# Minibinder mutations at the interface with a hookworm Kelch repeat protein

The target is a Kelch repeat protein from Ancylostoma ceylanicum.

Target sequence: MRIVSFCTLFQPSQKKFFNLPFLVIGGSSGSTVYDAMVRYSVEDDTWKDMPCMTEKRCWCAASVLNGKIYVCGGSDTNIYHGKVHTPACFLDSVECFDPKTSAWTLVKPMKMKRFHVALVAGPNTLYAIGGSDVPSMEVYHEATDEWEFLPLPDNFPLRGAGAVALPMPVDELLNRA

Starting binder sequence: MEDLTDEETKELAEKVLKKFGENFKIKDYKAQPHGDNLLLFAEYENEETGIEFEEVFLFYPAD

All structures and effects on binding described here are computed, not measured.

## Strand 2 and the N-terminus

The binder mutation Ala42→Val improves predicted binding over the starting design. This strand 2 position only grazes target Phe156 with either side chain, so the contacts do not explain the gain. Valine suits β-strands better than alanine and may steady the binder's sheet. The mutant becomes the baseline, the best design so far.

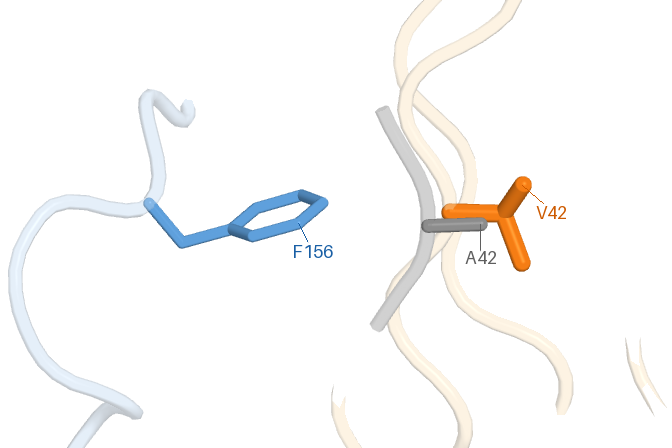
Ala42→Val beside target Phe156, with the old side chain in gray, the new one in orange and target residues in blue. These views use one predicted model apiece and draw its polar contacts as dashes; the text goes by what most predictions agree on, which may be fewer bonds.

Met1→Ala leaves predicted binding essentially unchanged. The binder's N-terminal methionine rests against target Val170, whereas alanine makes no lasting contact. This loop contact appears dispensable, and the baseline stays as it is.

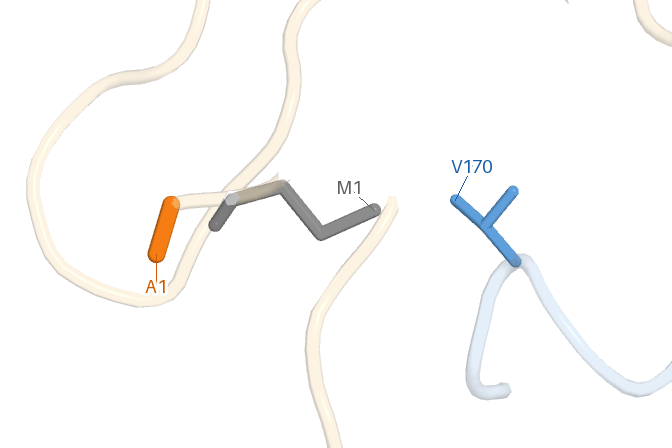
Met1→Ala near target Val170.

## Strand 3

The double mutant Glu55→Met, Val56→Ile scores above the baseline. Both positions lie in binder strand 3, which pairs with a target strand through backbone hydrogen bonds. Met55 keeps the glutamate's contact with target Gly162 and adds Val164. Ile56 preserves the backbone bonds to target Gly162 and Val164 and the contact with Ile129, and also reaches Ala163. More nonpolar surface along this hydrophobic stretch plausibly helps, although neither mutation can be credited separately. Both are carried forward.

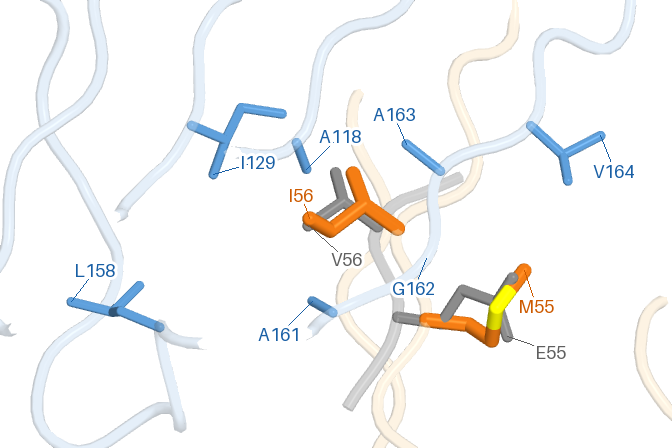
Glu55→Met and Val56→Ile with target Ile129, Gly162, Ala163 and Val164.

With Leu58→Glu, predicted binding is much weaker, and the mutant cannot be placed reliably on the target. The leucine lies against target Val120 and Tyr127 while its backbone bonds to Val164 and Leu166. A carboxylate here would probably be stripped of water with little to compensate. Leu58 is retained.

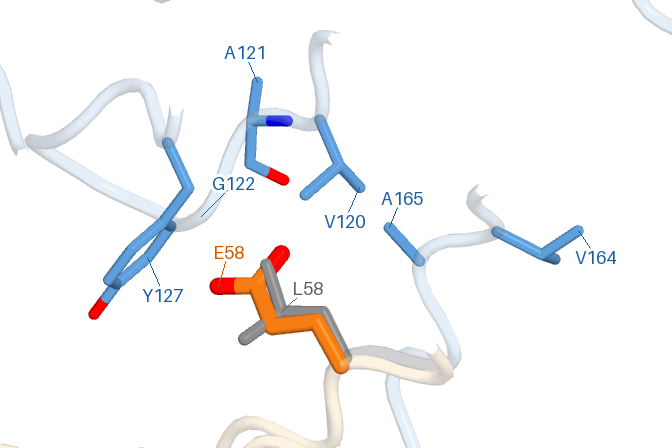
Leu58→Glu among target Val120, Tyr127, Val164 and Ala165.

## The helix and strand 2

Lys15→Phe scores about level with the baseline. In the binder's helix, the lysine donates a hydrogen bond to the backbone of target Leu173, and phenylalanine replaces this with nonpolar contacts to Met168 and Leu173. The two kinds of interaction may be of similar worth here. The mutation is not adopted.

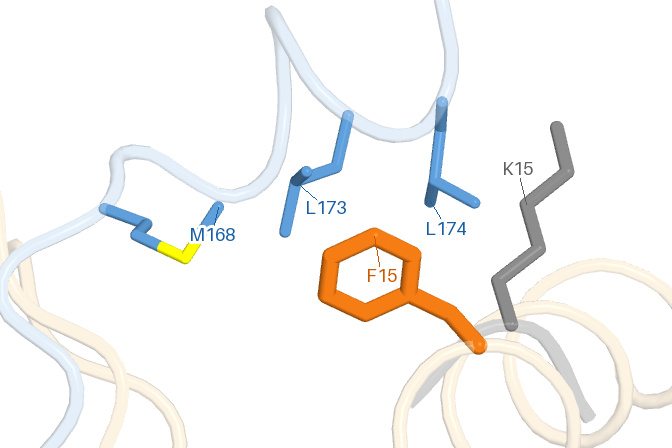
Lys15→Phe near target Met168, Leu173 and Leu174.

Asn37→Glu is predicted to bind better. The asparagine in strand 2 hydrogen-bonds to target Tyr127, and the longer glutamate keeps that bond while also contacting and hydrogen-bonding to Thr125. A carboxylate is a good acceptor for hydroxyl groups, which likely suits this polar patch. Glu37 joins the baseline.

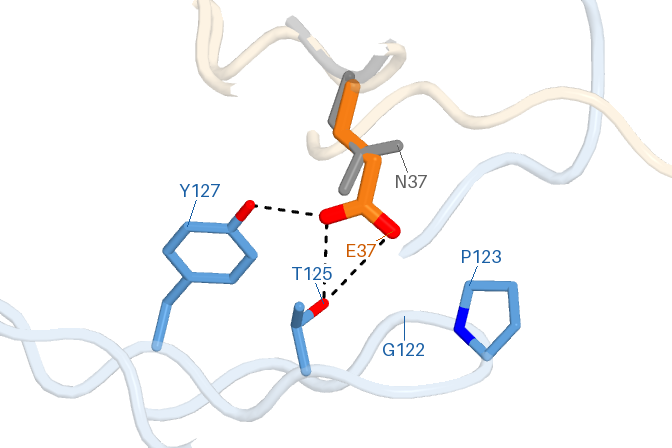
Asn37→Glu with target Thr125 and Tyr127.

Predicted binding is sharply reduced by Leu39→Phe. Both side chains touch target Tyr127 and Met137 from strand 2, but the surroundings shift: among other changes, binder Glu37 loses its bond to target Thr125, and binder His34 loses contact with target Val139. The ring may be too bulky for the space, displacing its neighbours. The baseline keeps leucine.

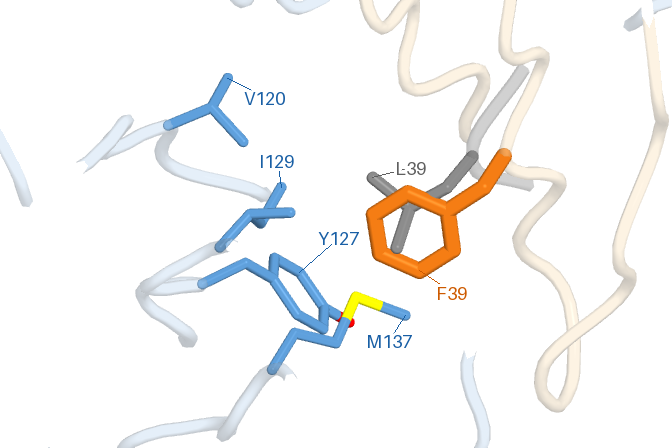
Leu39→Phe among target Val120, Tyr127, Ile129 and Met137.

Val42→Pro scores far below the baseline and yields no dependable model of the complex. Because the valine hardly meets target Phe156, the cause probably lies within the binder. Proline lacks a backbone NH and disrupts β-strands, so both substitutions at this position fit a role in supporting the sheet. Val42 stays.

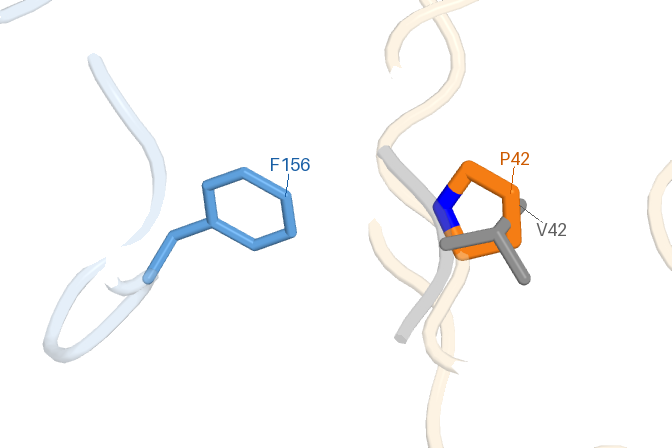
Val42→Pro beside target Phe156.

## Contacts around the target's C-terminal segment

Combining Glu8→Val with Tyr60→Ile greatly weakens predicted binding. In the binder's helix, Glu8 forms a salt bridge with target Arg176 and touches Leu174, whereas valine only brushes them. In strand 3, Ile60 keeps the tyrosine's contacts with target Gly122 and Pro123 and its backbone bond to Leu166. It gives up the packing against target Leu166 and Pro167 and the backbone bond to Met168. Losing the charge pair, the broad ring or both could be responsible, and neither mutation is kept.

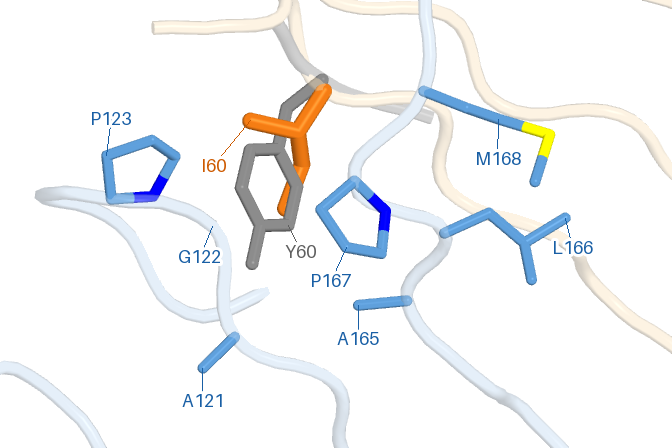
Tyr60→Ile with target Gly122, Pro123, Leu166, Pro167 and Met168.

The mutant carrying Phe41→Gln and Phe57→Trp is predicted to bind far worse, with no reliable binding geometry. Phe41 in strand 2 covers a hydrophobic patch formed by target Ile129, Met137, Leu152, Pro153 and Phe156, which a polar glutamine would likely fill poorly. Phe57 in strand 3 lies against target Leu166, where tryptophan may be too large. The two effects cannot be separated, and both phenylalanines remain.

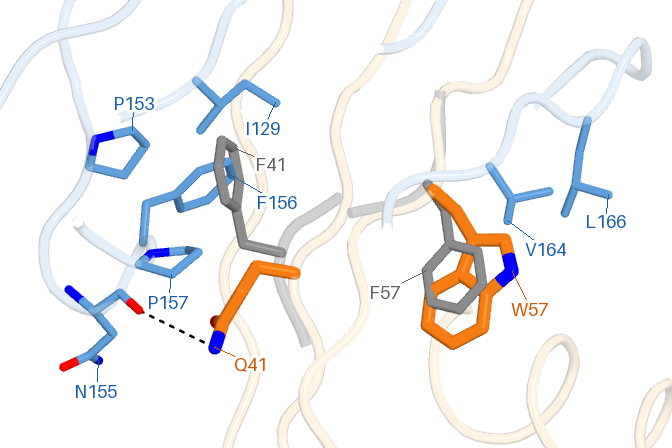
Phe41→Gln and Phe57→Trp with target Ile129, Pro153, Phe156, Val164 and Leu166.

Ala62→Pro makes no appreciable difference to predicted binding. In the binder's C-terminal loop, proline extends the alanine's contact with target Pro167 to Met168 and Pro169, while binder Leu12 loses touch with target Leu174. The extra contact at this rim seems to add little, and the baseline is unaltered.

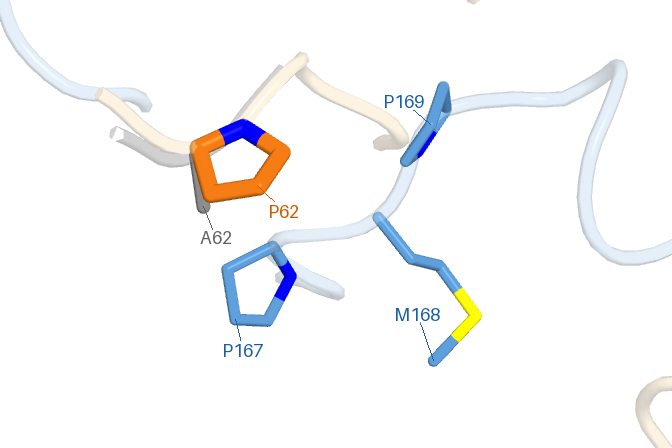
Ala62→Pro beside target Pro167, Met168 and Pro169.

## Strand 1

Predicted binding is about the same with Lys30→Asp. Lysine and aspartate both touch target Pro153, and neither forms a salt bridge with the target. The tolerance of a charge reversal suggests that charge matters little at this position. Lys30 is kept.

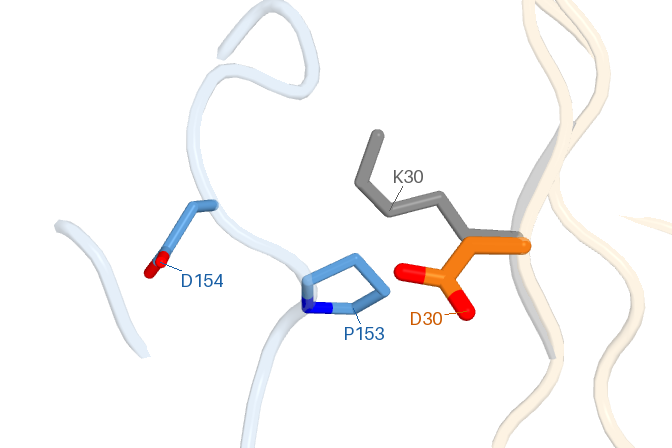
Lys30→Asp near target Pro153 and Asp154.

His34→Tyr also scores on a par with the baseline. The histidine touches target Tyr127, Val139 and Leu150 and hydrogen-bonds to Tyr127. Tyrosine keeps the packing but exchanges that bond for contacts and hydrogen bonds with target His141 and Glu148. The new bonds may merely offset the lost one and the cost of displacing water. The mutation is not carried forward.

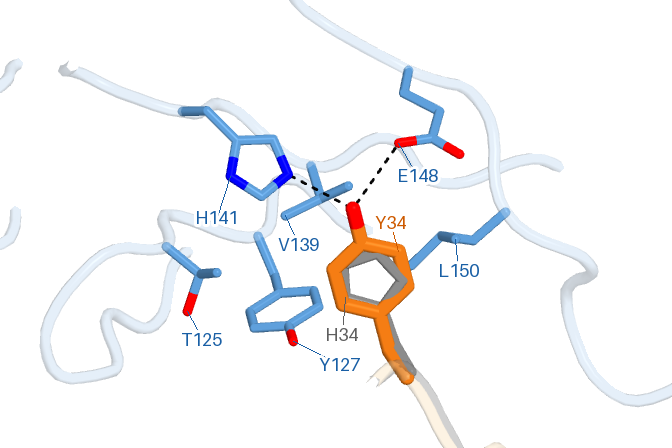
His34→Tyr with target Tyr127, Val139, His141, Glu148 and Leu150.

## Strand 3 and the adjoining helix

Together, Glu8→Asp and Ile56→Glu make predicted binding much weaker and leave the binder's placement uncertain. Aspartate preserves the charge at position 8 but may be too short to reach target Arg176. Glu56 puts a charge where isoleucine meets the nonpolar target residues Ile129, Ala161 and Ala163. The latter looks the harsher change chemically, but neither is tested alone. Both are discarded.

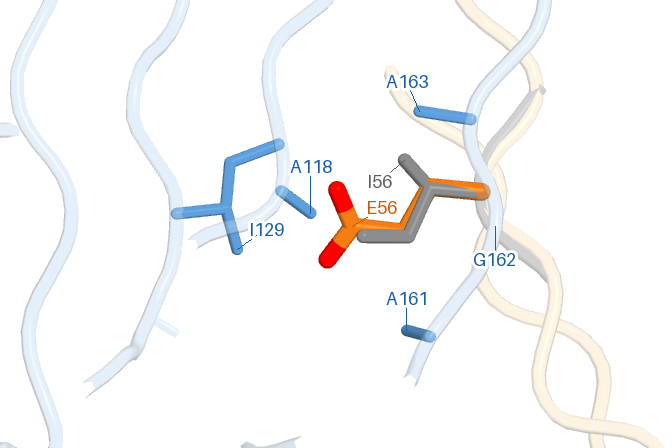
Ile56→Glu, laid onto the earlier design's pose, with target Ile129, Ala161, Gly162 and Ala163.

Leu58→Gln scores far below the baseline, again without a trustworthy model of the complex. In the current baseline, the leucine is surrounded by target Val120, Ala121, Tyr127 and Ala165. Since neutral glutamine fares as poorly as glutamate, charge alone is unlikely to be the problem, and the site appears to need a hydrophobic side chain. Leu58 is again retained.

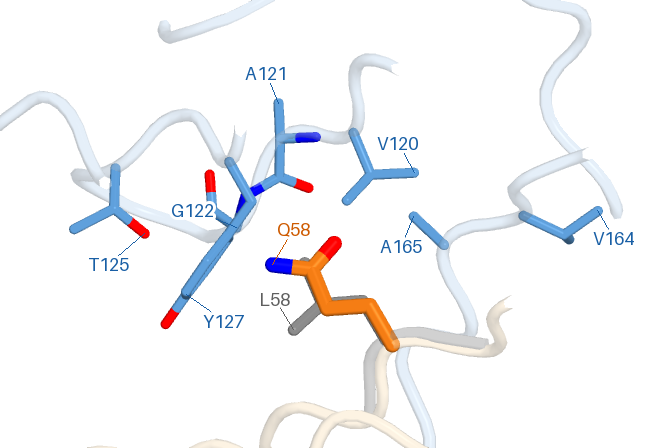
Leu58→Gln among target Val120, Ala121, Tyr127 and Ala165.

Predicted binding is stronger with Glu54→Arg. Like the glutamate, this strand 3 arginine touches target Pro157 and Ala161 and bonds to Gly162 through its backbone. It adds a hydrogen bond to the backbone of target Arg159. A long side chain that can donate to a loop carbonyl, as glutamate cannot, probably accounts for the gain. Arg54 enters the baseline.

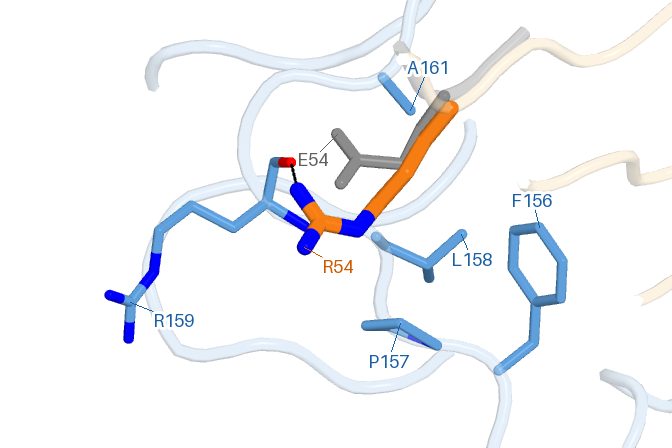
Glu54→Arg with target Pro157, Arg159 and Ala161.

Lys15→Arg has no clear effect on predicted binding. Both side chains touch target Leu173 and hydrogen-bond to its backbone. Taken with the phenylalanine mutant, this suggests a permissive helix position. The lysine stays.

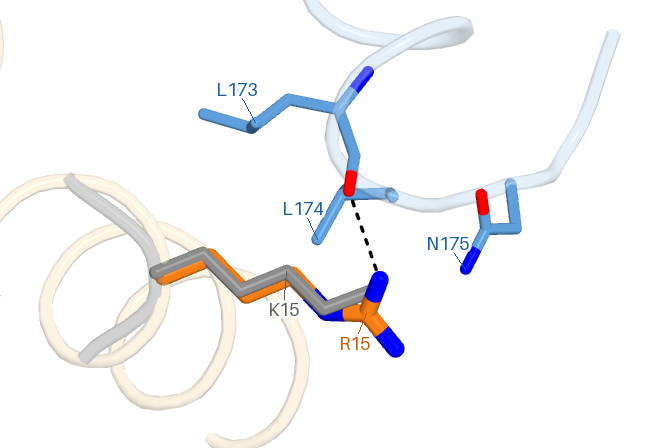
Lys15→Arg near target Leu173, Leu174 and Asn175.

The pairing of Phe59→Ile with Ala62→Pro is predicted to bind better than the baseline. Ile59 in strand 3 keeps the phenylalanine's contacts with target Leu166 and Leu173 but loses Met168 and Val170. Pro62 again spans target Pro167, Met168 and Pro169. Elsewhere, binder Pro61 gains target Pro169 and binder Lys19 gains target Leu173, while binder Lys15 loses its hydrogen bond.

Ala62→Pro alone was neutral on an earlier baseline, which points to Ile59 or to the combination, although Phe59→Ile is never tested alone. The smaller, strand-favoring isoleucine may let the surfaces settle together differently, but the contacts do not establish this. Both mutations are carried forward.

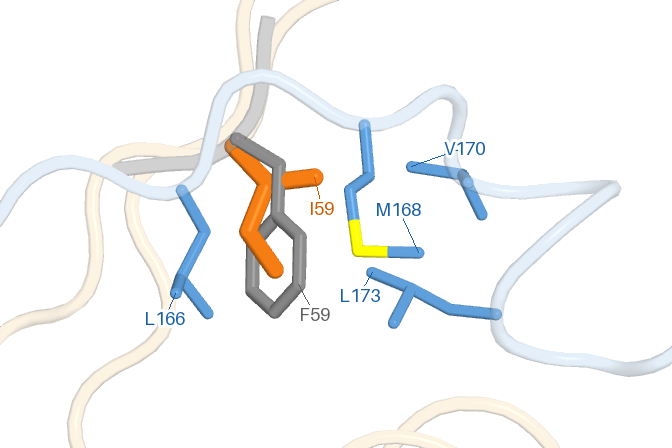
Phe59→Ile among target Leu166, Met168, Val170 and Leu173.

## The whole interface

The best design overall carries Asn37→Glu, Ala42→Val, Glu54→Arg, Glu55→Met, Val56→Ile, Phe59→Ile and Ala62→Pro. It is predicted to bind far better than the starting design, and its interface is modelled with confidence.

Final binder sequence: MEDLTDEETKELAEKVLKKFGENFKIKDYKAQPHGDELLLFVEYENEETGIEFRMIFLIYPPD

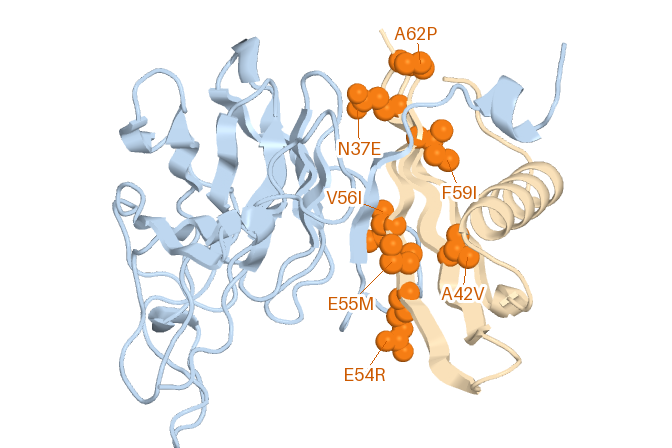
The final complex, with the target in pale blue, the binder in pale orange and side chains that differ from the start as orange spheres.

The predictions favor a binder whose strand 3 pairs with the target backbone at Gly162, Val164, Leu166 and Met168 and presents hydrophobic side chains along it. The clearest need is at binder position 58, where leucine sits against target Val120 and Tyr127. Binder Met55, Ile56, Phe57 and Ile59 extend this nonpolar surface, while Leu39 covers target Tyr127 and Met137. The ring of binder Phe41 beside target Pro153 and Phe156, that of binder Tyr60 beside target Pro123, and the salt bridge from binder Glu8 to target Arg176 also look worth preserving, although they are changed only in double mutants.

Around this core, the predictions favor polar side chains matched to specific partners: an acceptor at binder position 37 for target Thr125 and Tyr127, and a long donor at position 54 for the backbone of target Arg159. Binder position 42 appears to want a strand-forming residue such as valine, while positions 1, 15, 30 and 34 tolerate the substitutions tried, with no predicted gain. The changes to avoid are polar or charged groups in the hydrophobic core, a bulky ring at binder position 39 and proline within strand 2.